# Nanobody substitutions against a NifU N-terminal domain protein

The target was the NIF system FeS cluster assembly NifU N-terminal domain-containing protein from Candidatus Sungbacteria.

Target sequence: MTLYRQEIIERYRFPRYKGVIKNPHAQAEKINSFCGDEIALFLRLNDEKSQVAEARFDGQGCALMTASADILCEAVQGKTSDDLRKFSAEDLLQIYGEAPSPGRLKCLLLPYEALKSATTLL

Starting nanobody, numbered sequentially like the target: QVQLQESGGGLVQAGGSLRLSCAASGSILRILYMDWDRQAPGKQRELVATILERGTTVYADSVKGRFTISRDNAKNTVYLQMNSLKPEDTAVYYCNASILTSRGPSYDYWGQGTQVTVSS

Modelled complex:
Amino acid sequence: MTLYRQEIIERYRFPRYKGVIKNPHAQAEKINSFCGDEIALFLRLNDEKSQVAEARFDGQGCALMTASADILCEAVQGKTSDDLRKFSAEDLLQIYGEAPSPGRLKCLLLPYEALKSATTLL
Amino acid sequence: QVQLQESGGGLVQAGGSLRLSCAASGSILRILYMDWDRQAPGKQRELVATILERGTTVYADSVKGRFTISRDNAKNTVYLQMNSLKPEDTAVYYCNASILTSRGPSYDYWGQGTQVTVSS
């Protein structure tokens, strides 16, 4: 069986949230030391600074990392900073339906680590 | 600053057991996940086991059923229980962790490694 769902392939090829935010309220970068995948995550809040208004990512990496970043940016729309602090790696795994091998798990989690880092800056 | 320190390595006969420990110290807010990796002479480093923040575990196929990763959040310590050891398990074992500190972004931290040698 393929390890990629049709949505993973589509998001890798045509990500909806790839790009940078000029003057974001928070940003963070992470690099996977095993494969050299890298991600930067950017957050902008609404005018009340109560919810995420825009999330974007940029980077270079495998299909799984890219799809994870795109899905994650979509999932955080409208979330409060408290919602982001409570979001766990297991919550991300529920979106994907199954835990991959340890190596593939690292690719999946790289955007999540960037999100957690950016969230501490809010 | 955060430091990781491995212990528990050594020489053991095939079929034996060892328990590795990795203690994280310093200004730690949360440990997002912890890993054990290993590297045998002349081979690439292999990810062996991961434990996530809420306790979900993932294992490499080569160690499933023989190794168990666990964590003690109160002690900021991760363990690797290694049973039914084979000569092929001979390697330096490294602890790695993604750790969120109160001062900012999470960081990948690595220990110095502990030698495990399994004799036939």
């Amino acid at each position: 069986m393929t390890l990629y769902r049709q949505e993973i392939i589509e998001r890798y090829r045509f990500p909806r949230y790839k790009g940078v935010i000029k003057n974001p309220h928070a940003q963070a970068e992470k690099i996977n030391s095993f494969c050299g995948d890298e991600i930067a995550l950017f957050l902008r809040l609404n005018d009340e600074k109560s919810q995420v208004a825009e999330a974007r990512f940029d980077g270079q990496g495998c299909a799984l990392m890219t799809a994870s970043a795109d899905i994650l940016c979509e999932a955080v729309q409208g979330k409060t900073s408290d919602d982001l602090r409570k979001f766990s790696a297991e919550d991300l795994l529920q979106i994907y339906g199954e835990a991959p091998s340890p190596g593939r798990l690292k690719c999946l989690l790289l955007p999540y680590e960037a999100l957690k880092s950016a969230t501490t800056l809010l | 600053q955060v430091q990781l320190q491995e212990s528990g390595g050594g020489l053991v006969q095939a079929g034996g057991s060892l328990r590795l420990s990795c203690a994280a110290s310093g200004s730690i807010l949360r440990i997002l996940y912890m890993d054990w990796d290993r590297q045998a002479p002349g081979k690439q480093r292999e990810l062996v086991a991961t434990i996530l923040e809420r306790g979900t575990t993932v294992y490499a196929d080569s160690v499933k059923g023989r190794f168990t990763i666990s964590r003690d959040n109160a002690k900021n310590t991760v363990y690797l229980q290694m049973n039914s050891l084979k000569p092929e398990d001979t390697a330096v074992y490294y602890c790695n962790a993604s750790i969120l500190t109160s001062r900012g972004p999470s960081y990948d931290y690595w220990g110095q490694g502990t030698q495990v040698t399994v004799s036939s």

All structures and binding outcomes here came from computation, and none was measured.

## CDR2 and the target's P102 patch

The first mutant was V58→K in the binder's CDR2, where the valine lay against target S101, P102 and L105. Carrying it, the nanobody was predicted to bind more weakly than the starting design, which was kept. The lysine left all three partners and rested on target A99. A compact, branched hydrocarbon probably suited the proline and leucine better than a long, charged side chain did.

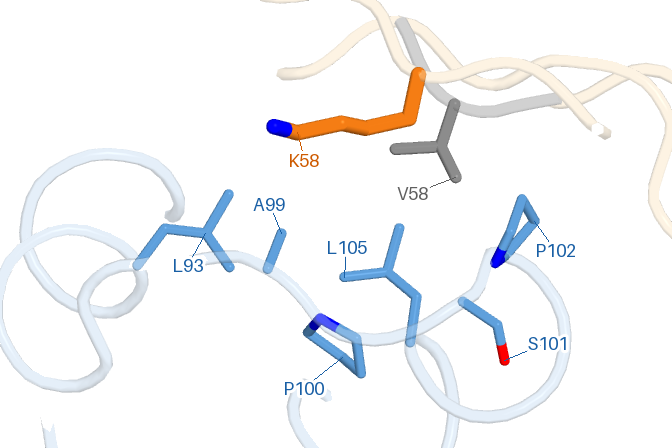
V58→K near target S101, P102 and L105, with the old side chain gray, the new one orange and target residues blue. Only one of the repeated predictions is pictured each time, with dashes for its possible hydrogen bonds; the text follows the consensus of the predictions, so the two can differ.

## CDR3 between the target's strand and helix

D108→W replaced a CDR3 aspartate that formed a salt bridge with target K30 but also sat near the like-charged E113. The model flagged a possible affinity gain, and this became the best design so far. The tryptophan leaned on target K106, which binder Y33 released, and binder R45 lost target F34. Binder R103 meanwhile reached the backbone of target T120 and L121. The benefit could have come from the ring, from relieved repulsion or from this new hold further along the loop.

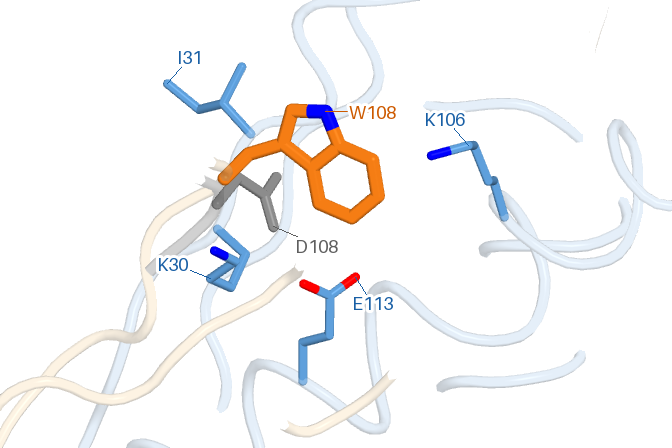
D108→W beside target K30, K106 and E113.

The next mutant combined S106→A with W108→D, restoring the aspartate. Binder S106 had hydrogen-bonded to target K30 and, through its backbone, to S117, while W108 had rested on K106. With both substitutions, predicted affinity increased, and the pair was carried forward.

A106 kept the backbone bond to target S117, D108 recovered its salt bridge, binder G104 gained a backbone bond to S117, and binder Y33 returned to target K106. This design differed from the start only by S106→A, so the alanine accounted for the net gain over the start. Perhaps shedding the hydroxyl let the loop settle better against the helix.

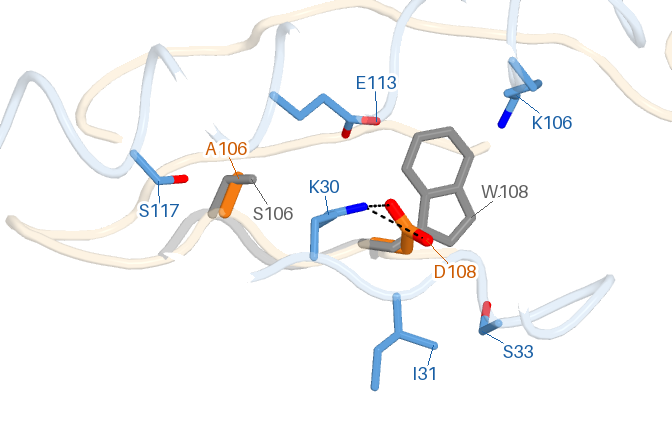
S106→A and W108→D among target K30, K106, E113 and S117.

P105→R changed a CDR3 proline that only grazed target E29 and S117. The computed call was no real difference, and the proline stayed. The arginine formed a salt bridge with E29, but binder L100 lost target S117 and binder R103 let go of T120. The gain on the strand may have offset the losses on the helix.

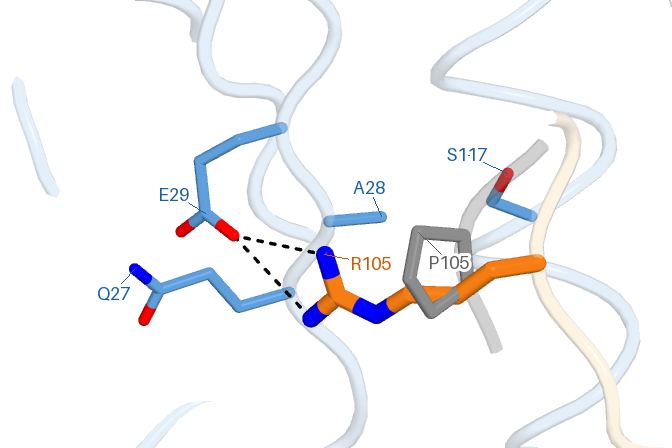
P105→R near target E29 and S117.

A106→R put a long, charged side chain on the binder residue whose backbone bonded to target S117. As a variant of the best design so far, it was predicted to be a far weaker binder and was dropped. The backbone at 106 now paired with target I31 instead, and binder R103 lost its packing on T120 and L121 and its bond to T120. There was probably no room for arginine unless the loop shifted toward the strand.

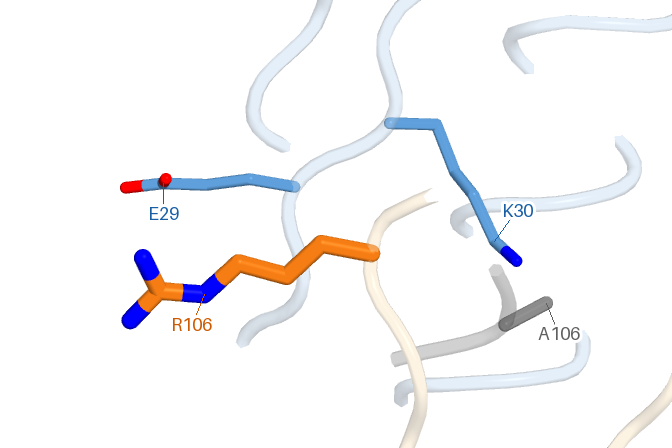
A106→R near target E29 and K30, with the old binder laid onto the new pose.

## Glycines in CDR2 and CDR3

G55→R altered a CDR2 glycine whose backbone hydrogen-bonded to target E90. Carrying it, the nanobody was expected to bind about as well as before, so the glycine was retained. The arginine merely brushed E90, with no salt bridge, and the backbone bond disappeared. Binder R54 and T56 already held that glutamate, which may have left position 55 little to add.

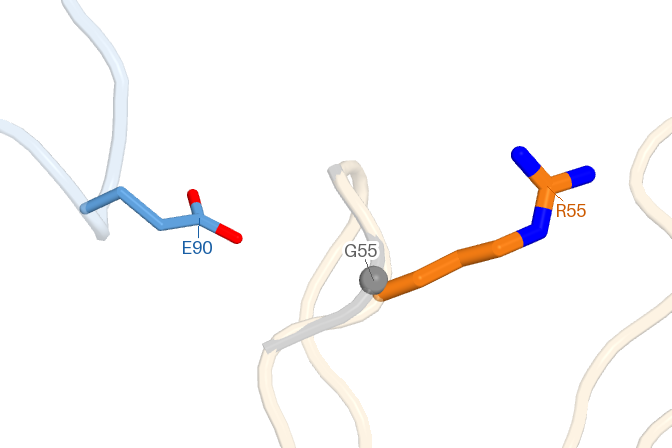
G55→R next to target E90.

G104→I added a branched side chain in CDR3, where the glycine backbone bonded to target S117 and T120. The prediction flagged a large affinity loss, and the mutant was set aside. Isoleucine made side-chain contact with the same two residues, but both hydrogen bonds went. Binder L100 also lost S117, and binder R103 lost T120. Glycine probably allowed a close approach or a backbone turn that isoleucine could not match.

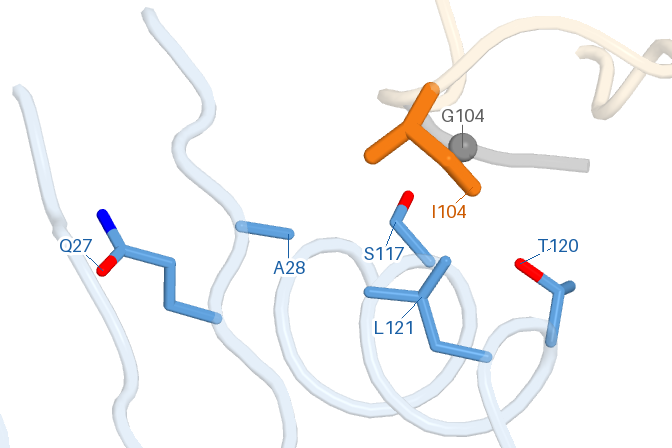
G104→I against target S117, T120 and L121.

## Polar residues facing target K106 and E113

D35→N removed the charge from a CDR1 aspartate that formed a salt bridge with target K106. With this substitution, modelled affinity increased, and the mutant became the best design so far. The asparagine made only glancing contact with K106 and nothing new appeared elsewhere, so the contacts did not explain the result. One possibility was that stripping water from the carboxylate had cost more than the salt bridge repaid.

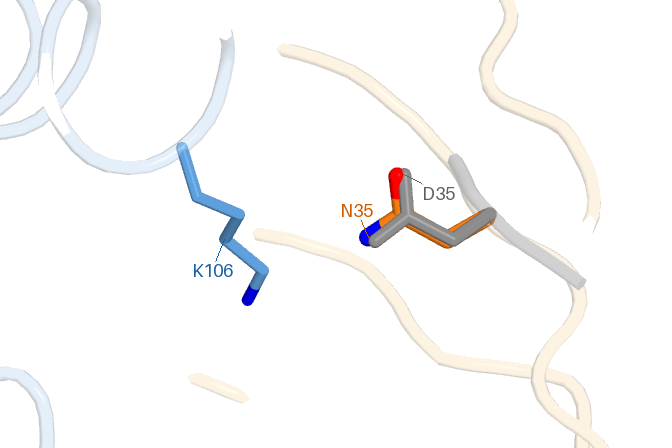
D35→N beside target K106.

S98→Y enlarged a CDR3 serine that hydrogen-bonded to target E113. The call on predicted binding was much worse, and the serine stayed. The tyrosine lay on E113 and bonded to its backbone and to target K30. However, binder L32 lost E113, L100 lost S117, and R103 lost its bond to T120. The ring probably acted as a wedge, making its own contacts while pushing its neighbours off the helix.

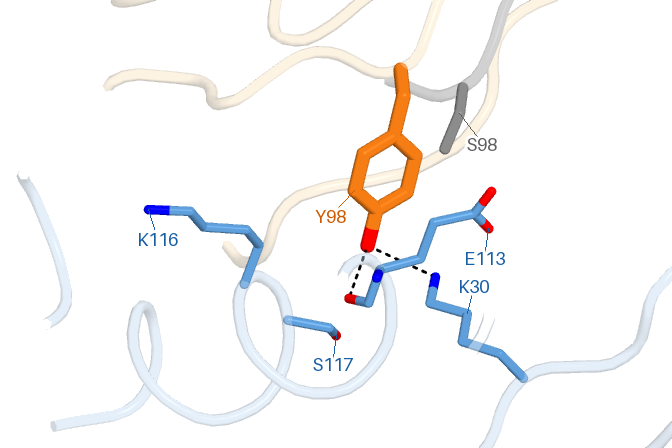
S98→Y among target K30, E113, K116 and S117.

## The CDR3 tip at target T120 and L121

R103→Q shortened and neutralized a binder arginine that lay against target T120 and L121 and hydrogen-bonded to the backbone of both. This variant of the best design so far was a weaker binder in the model and was not kept. Glutamine found no lasting partner, and binder G104 lost its bond to T120. Arginine's reach and charge probably suited the end of this helix, where backbone carbonyls tend to be free.

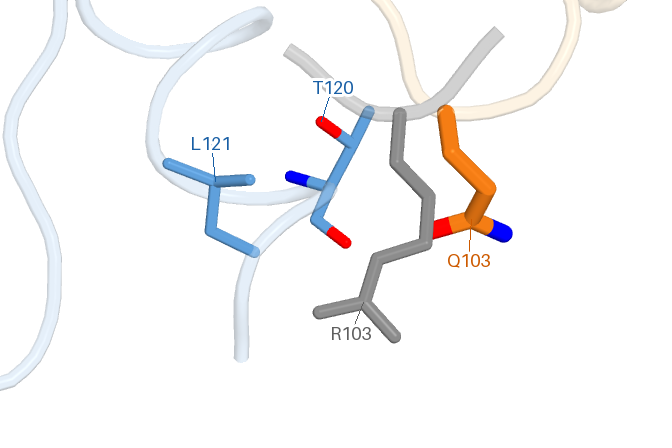
R103→Q near target T120 and L121.

R103→G removed the same side chain altogether, along with its means of holding target T120 and L121. Carrying glycine, the nanobody was again predicted to bind more weakly, and R103 remained. Position 103 made no stable contact, though nothing else was lost. That pointed to the arginine's own interactions as the likely source of its value.

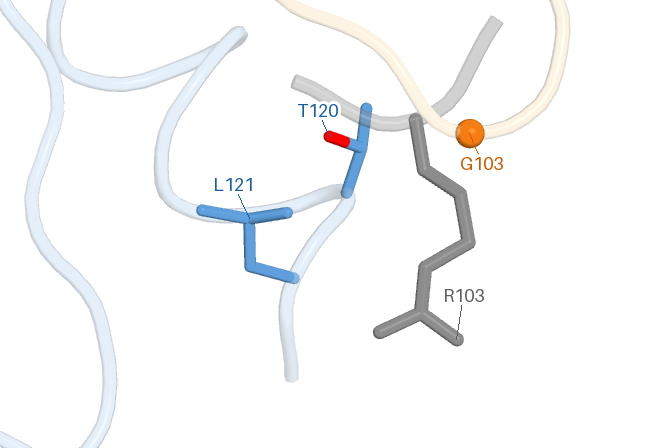
R103→G near target T120 and L121.

L100→Y and A106→K came together in CDR3. The leucine had covered target K116, S117 and T120, and the alanine backbone had bonded to S117. The pair was flagged for a large loss of predicted affinity and was discarded.

The tyrosine scarcely reached T120, and the lysine had no steady partner. Binder P105 picked up target K116, and binder Y107 picked up K30 and E113. In CDR1, L32 came away from E113 and K116, and R30 lost its bond to the backbone of target R85. Neither substitution was tested alone, although the result echoed A106→R and fitted a need for a small residue at 106.

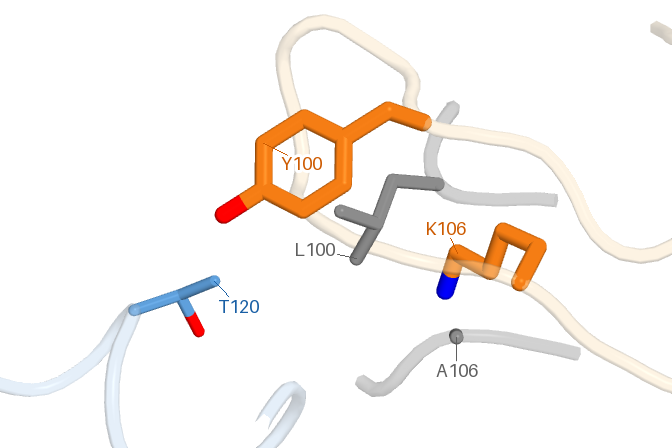
L100→Y and A106→K with target T120, the old binder laid onto the new pose.

## Around target E113 and K116

D108→Y returned to the binder aspartate that paired with target K30 and sat near E113. With tyrosine there, expected affinity decreased, so the aspartate was kept. The ring lay on E113 and hydrogen-bonded to it, and the backbone of binder A106 gained a bond to K30. These apparently did not make up for the salt bridge. The earlier tryptophan had been favored, but it had reached target K106 in a design that still carried S106 and D35.

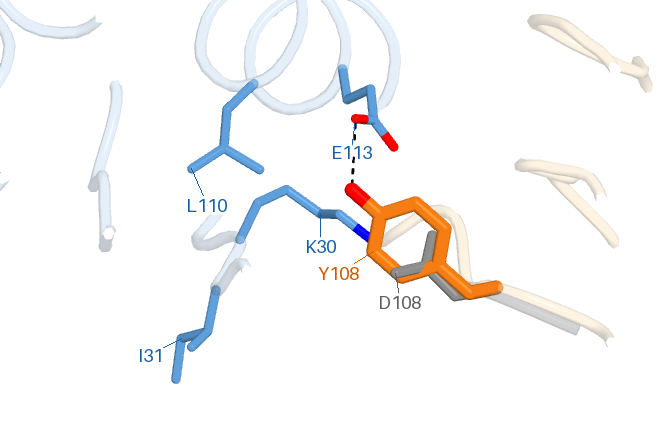
D108→Y among target K30, I31, L110 and E113.

L32→G stripped the side chain from a CDR1 leucine that rested on target E113 and K116. The computed call was far weaker binding, and the leucine stayed. Glycine hardly touched E113. Binder R30 traded its bond to the R85 backbone for a salt bridge with E113 and contact with K116, Y33 lost target L109, and P105 settled on target E29. The leucine had probably both covered the hydrocarbon stems of two charged residues and held CDR1 in register.

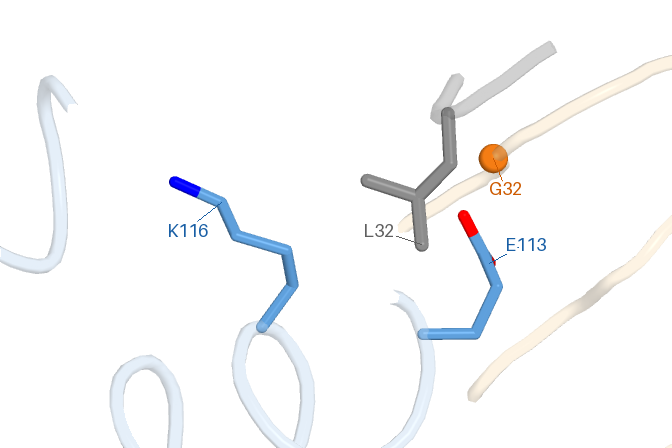
L32→G beside target E113 and K116.

D108→L exchanged the binder's salt-bridge partner for target K30 for a nonpolar residue of similar shape. As a variant of the best design so far, it was predicted to bind less well and was not adopted. Leucine made no persistent contact. Binder L32 gained target Y112 and the A106 backbone gained K30, while L100 lost S117. As with tyrosine, removing the negative charge near E113 did not seem enough to pay for the lost ion pair.

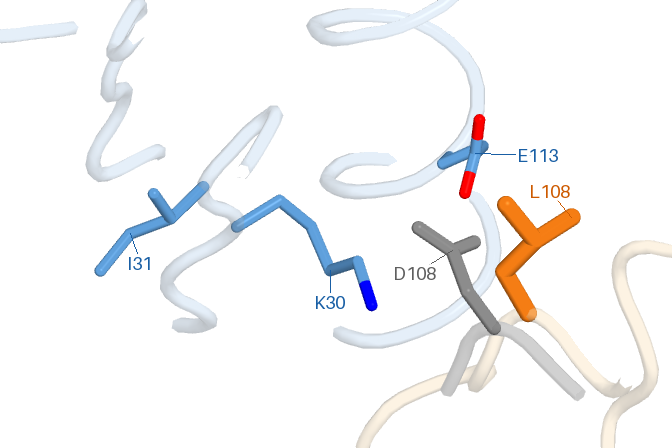
D108→L near target K30, I31 and E113.

## The CDR2 edge and the helix-facing side chains

Y59→M changed a CDR2 tyrosine that only skimmed target P102. Carrying methionine, the nanobody was predicted to bind essentially as before, and the tyrosine was left in place. Methionine skimmed P102 in the same way, suggesting that this position lay at the margin of the interface.

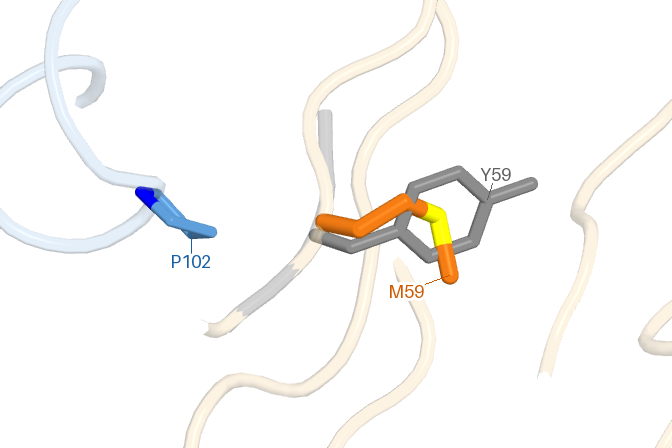
Y59→M near target P102.

Y33→L in CDR1 was paired with L100→F in CDR3. The tyrosine had lain on target L109 and E113 and hydrogen-bonded to E113, while the leucine had covered K116, S117 and T120. The model flagged an affinity loss, and the pair was not carried forward.

F100 kept all three partners, but L33 retained only its packing on E113. Binder R30 lost the R85 backbone, and binder L52 lost target A89 and L93. The missing ring and hydroxyl at 33 were a plausible cause, though the two substitutions could not be separated.

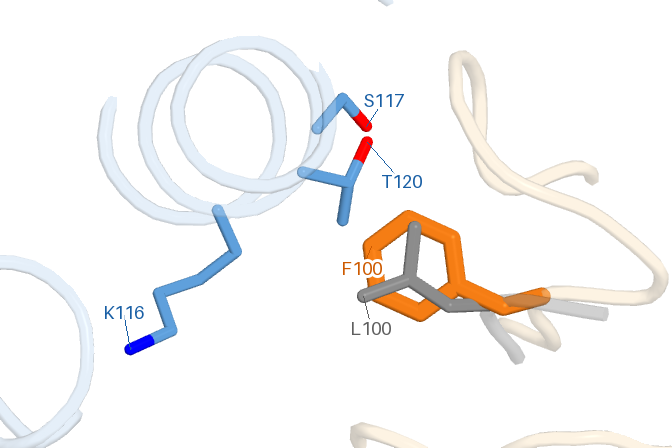
L100→F against target K116, S117 and T120.

## What the target wants from a binder

The best design overall carried S106→A and D35→N. It was predicted to bind far better than the start, with a confidently modelled interface.

Final sequence: QVQLQESGGGLVQAGGSLRLSCAASGSILRILYMNWDRQAPGKQRELVATILERGTTVYADSVKGRFTISRDNAKNTVYLQMNSLKPEDTAVYYCNASILTSRGPAYDYWGQGTQVTVSS

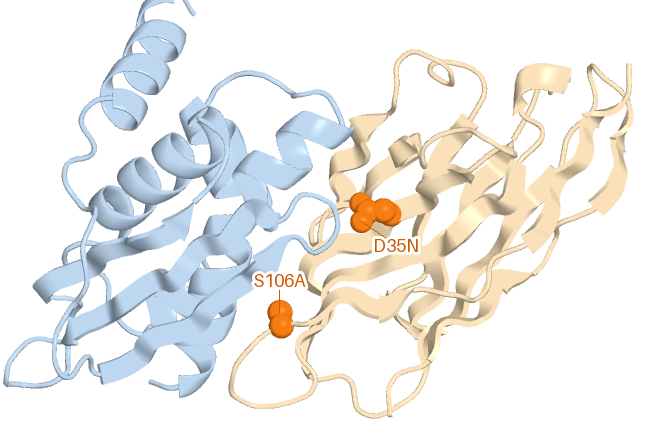
The whole final complex, with the target pale blue, the binder pale orange and the side chains that differ from the start as orange spheres.

The predictions favored a binder lying close along the target helix from L109 to L121. In CDR1, that meant the hydrophobic bulk of L32 over target E113 and K116, and probably Y33 on L109 and E113. Neutral asparagine was preferred to aspartate at binder position 35. In CDR3, they favored a small polar residue at 98, glycine at 104 and alanine at 106, with L100 covering the helix and R103 holding its end. In that setting, aspartate at 108, paired with target K30, was preferred to tyrosine or leucine.

CDR2 supplied the other main anchor, with a compact nonpolar V58 on target P102 and L105. Binder L52 lay on target A89, E90 and L93, and R54 and T56 hydrogen-bonded around S88 and E90, though none of these three was varied. Binder positions 55, 59 and 105 each tolerated the substitution tried.

The predictions argued against bulk at binder positions 98, 104 and 106, against lysine at 58, and against trimming L32 or R103. A new salt bridge or hydrogen bond was no guarantee of better predicted binding, particularly when it came at the cost of the close fit along the helix.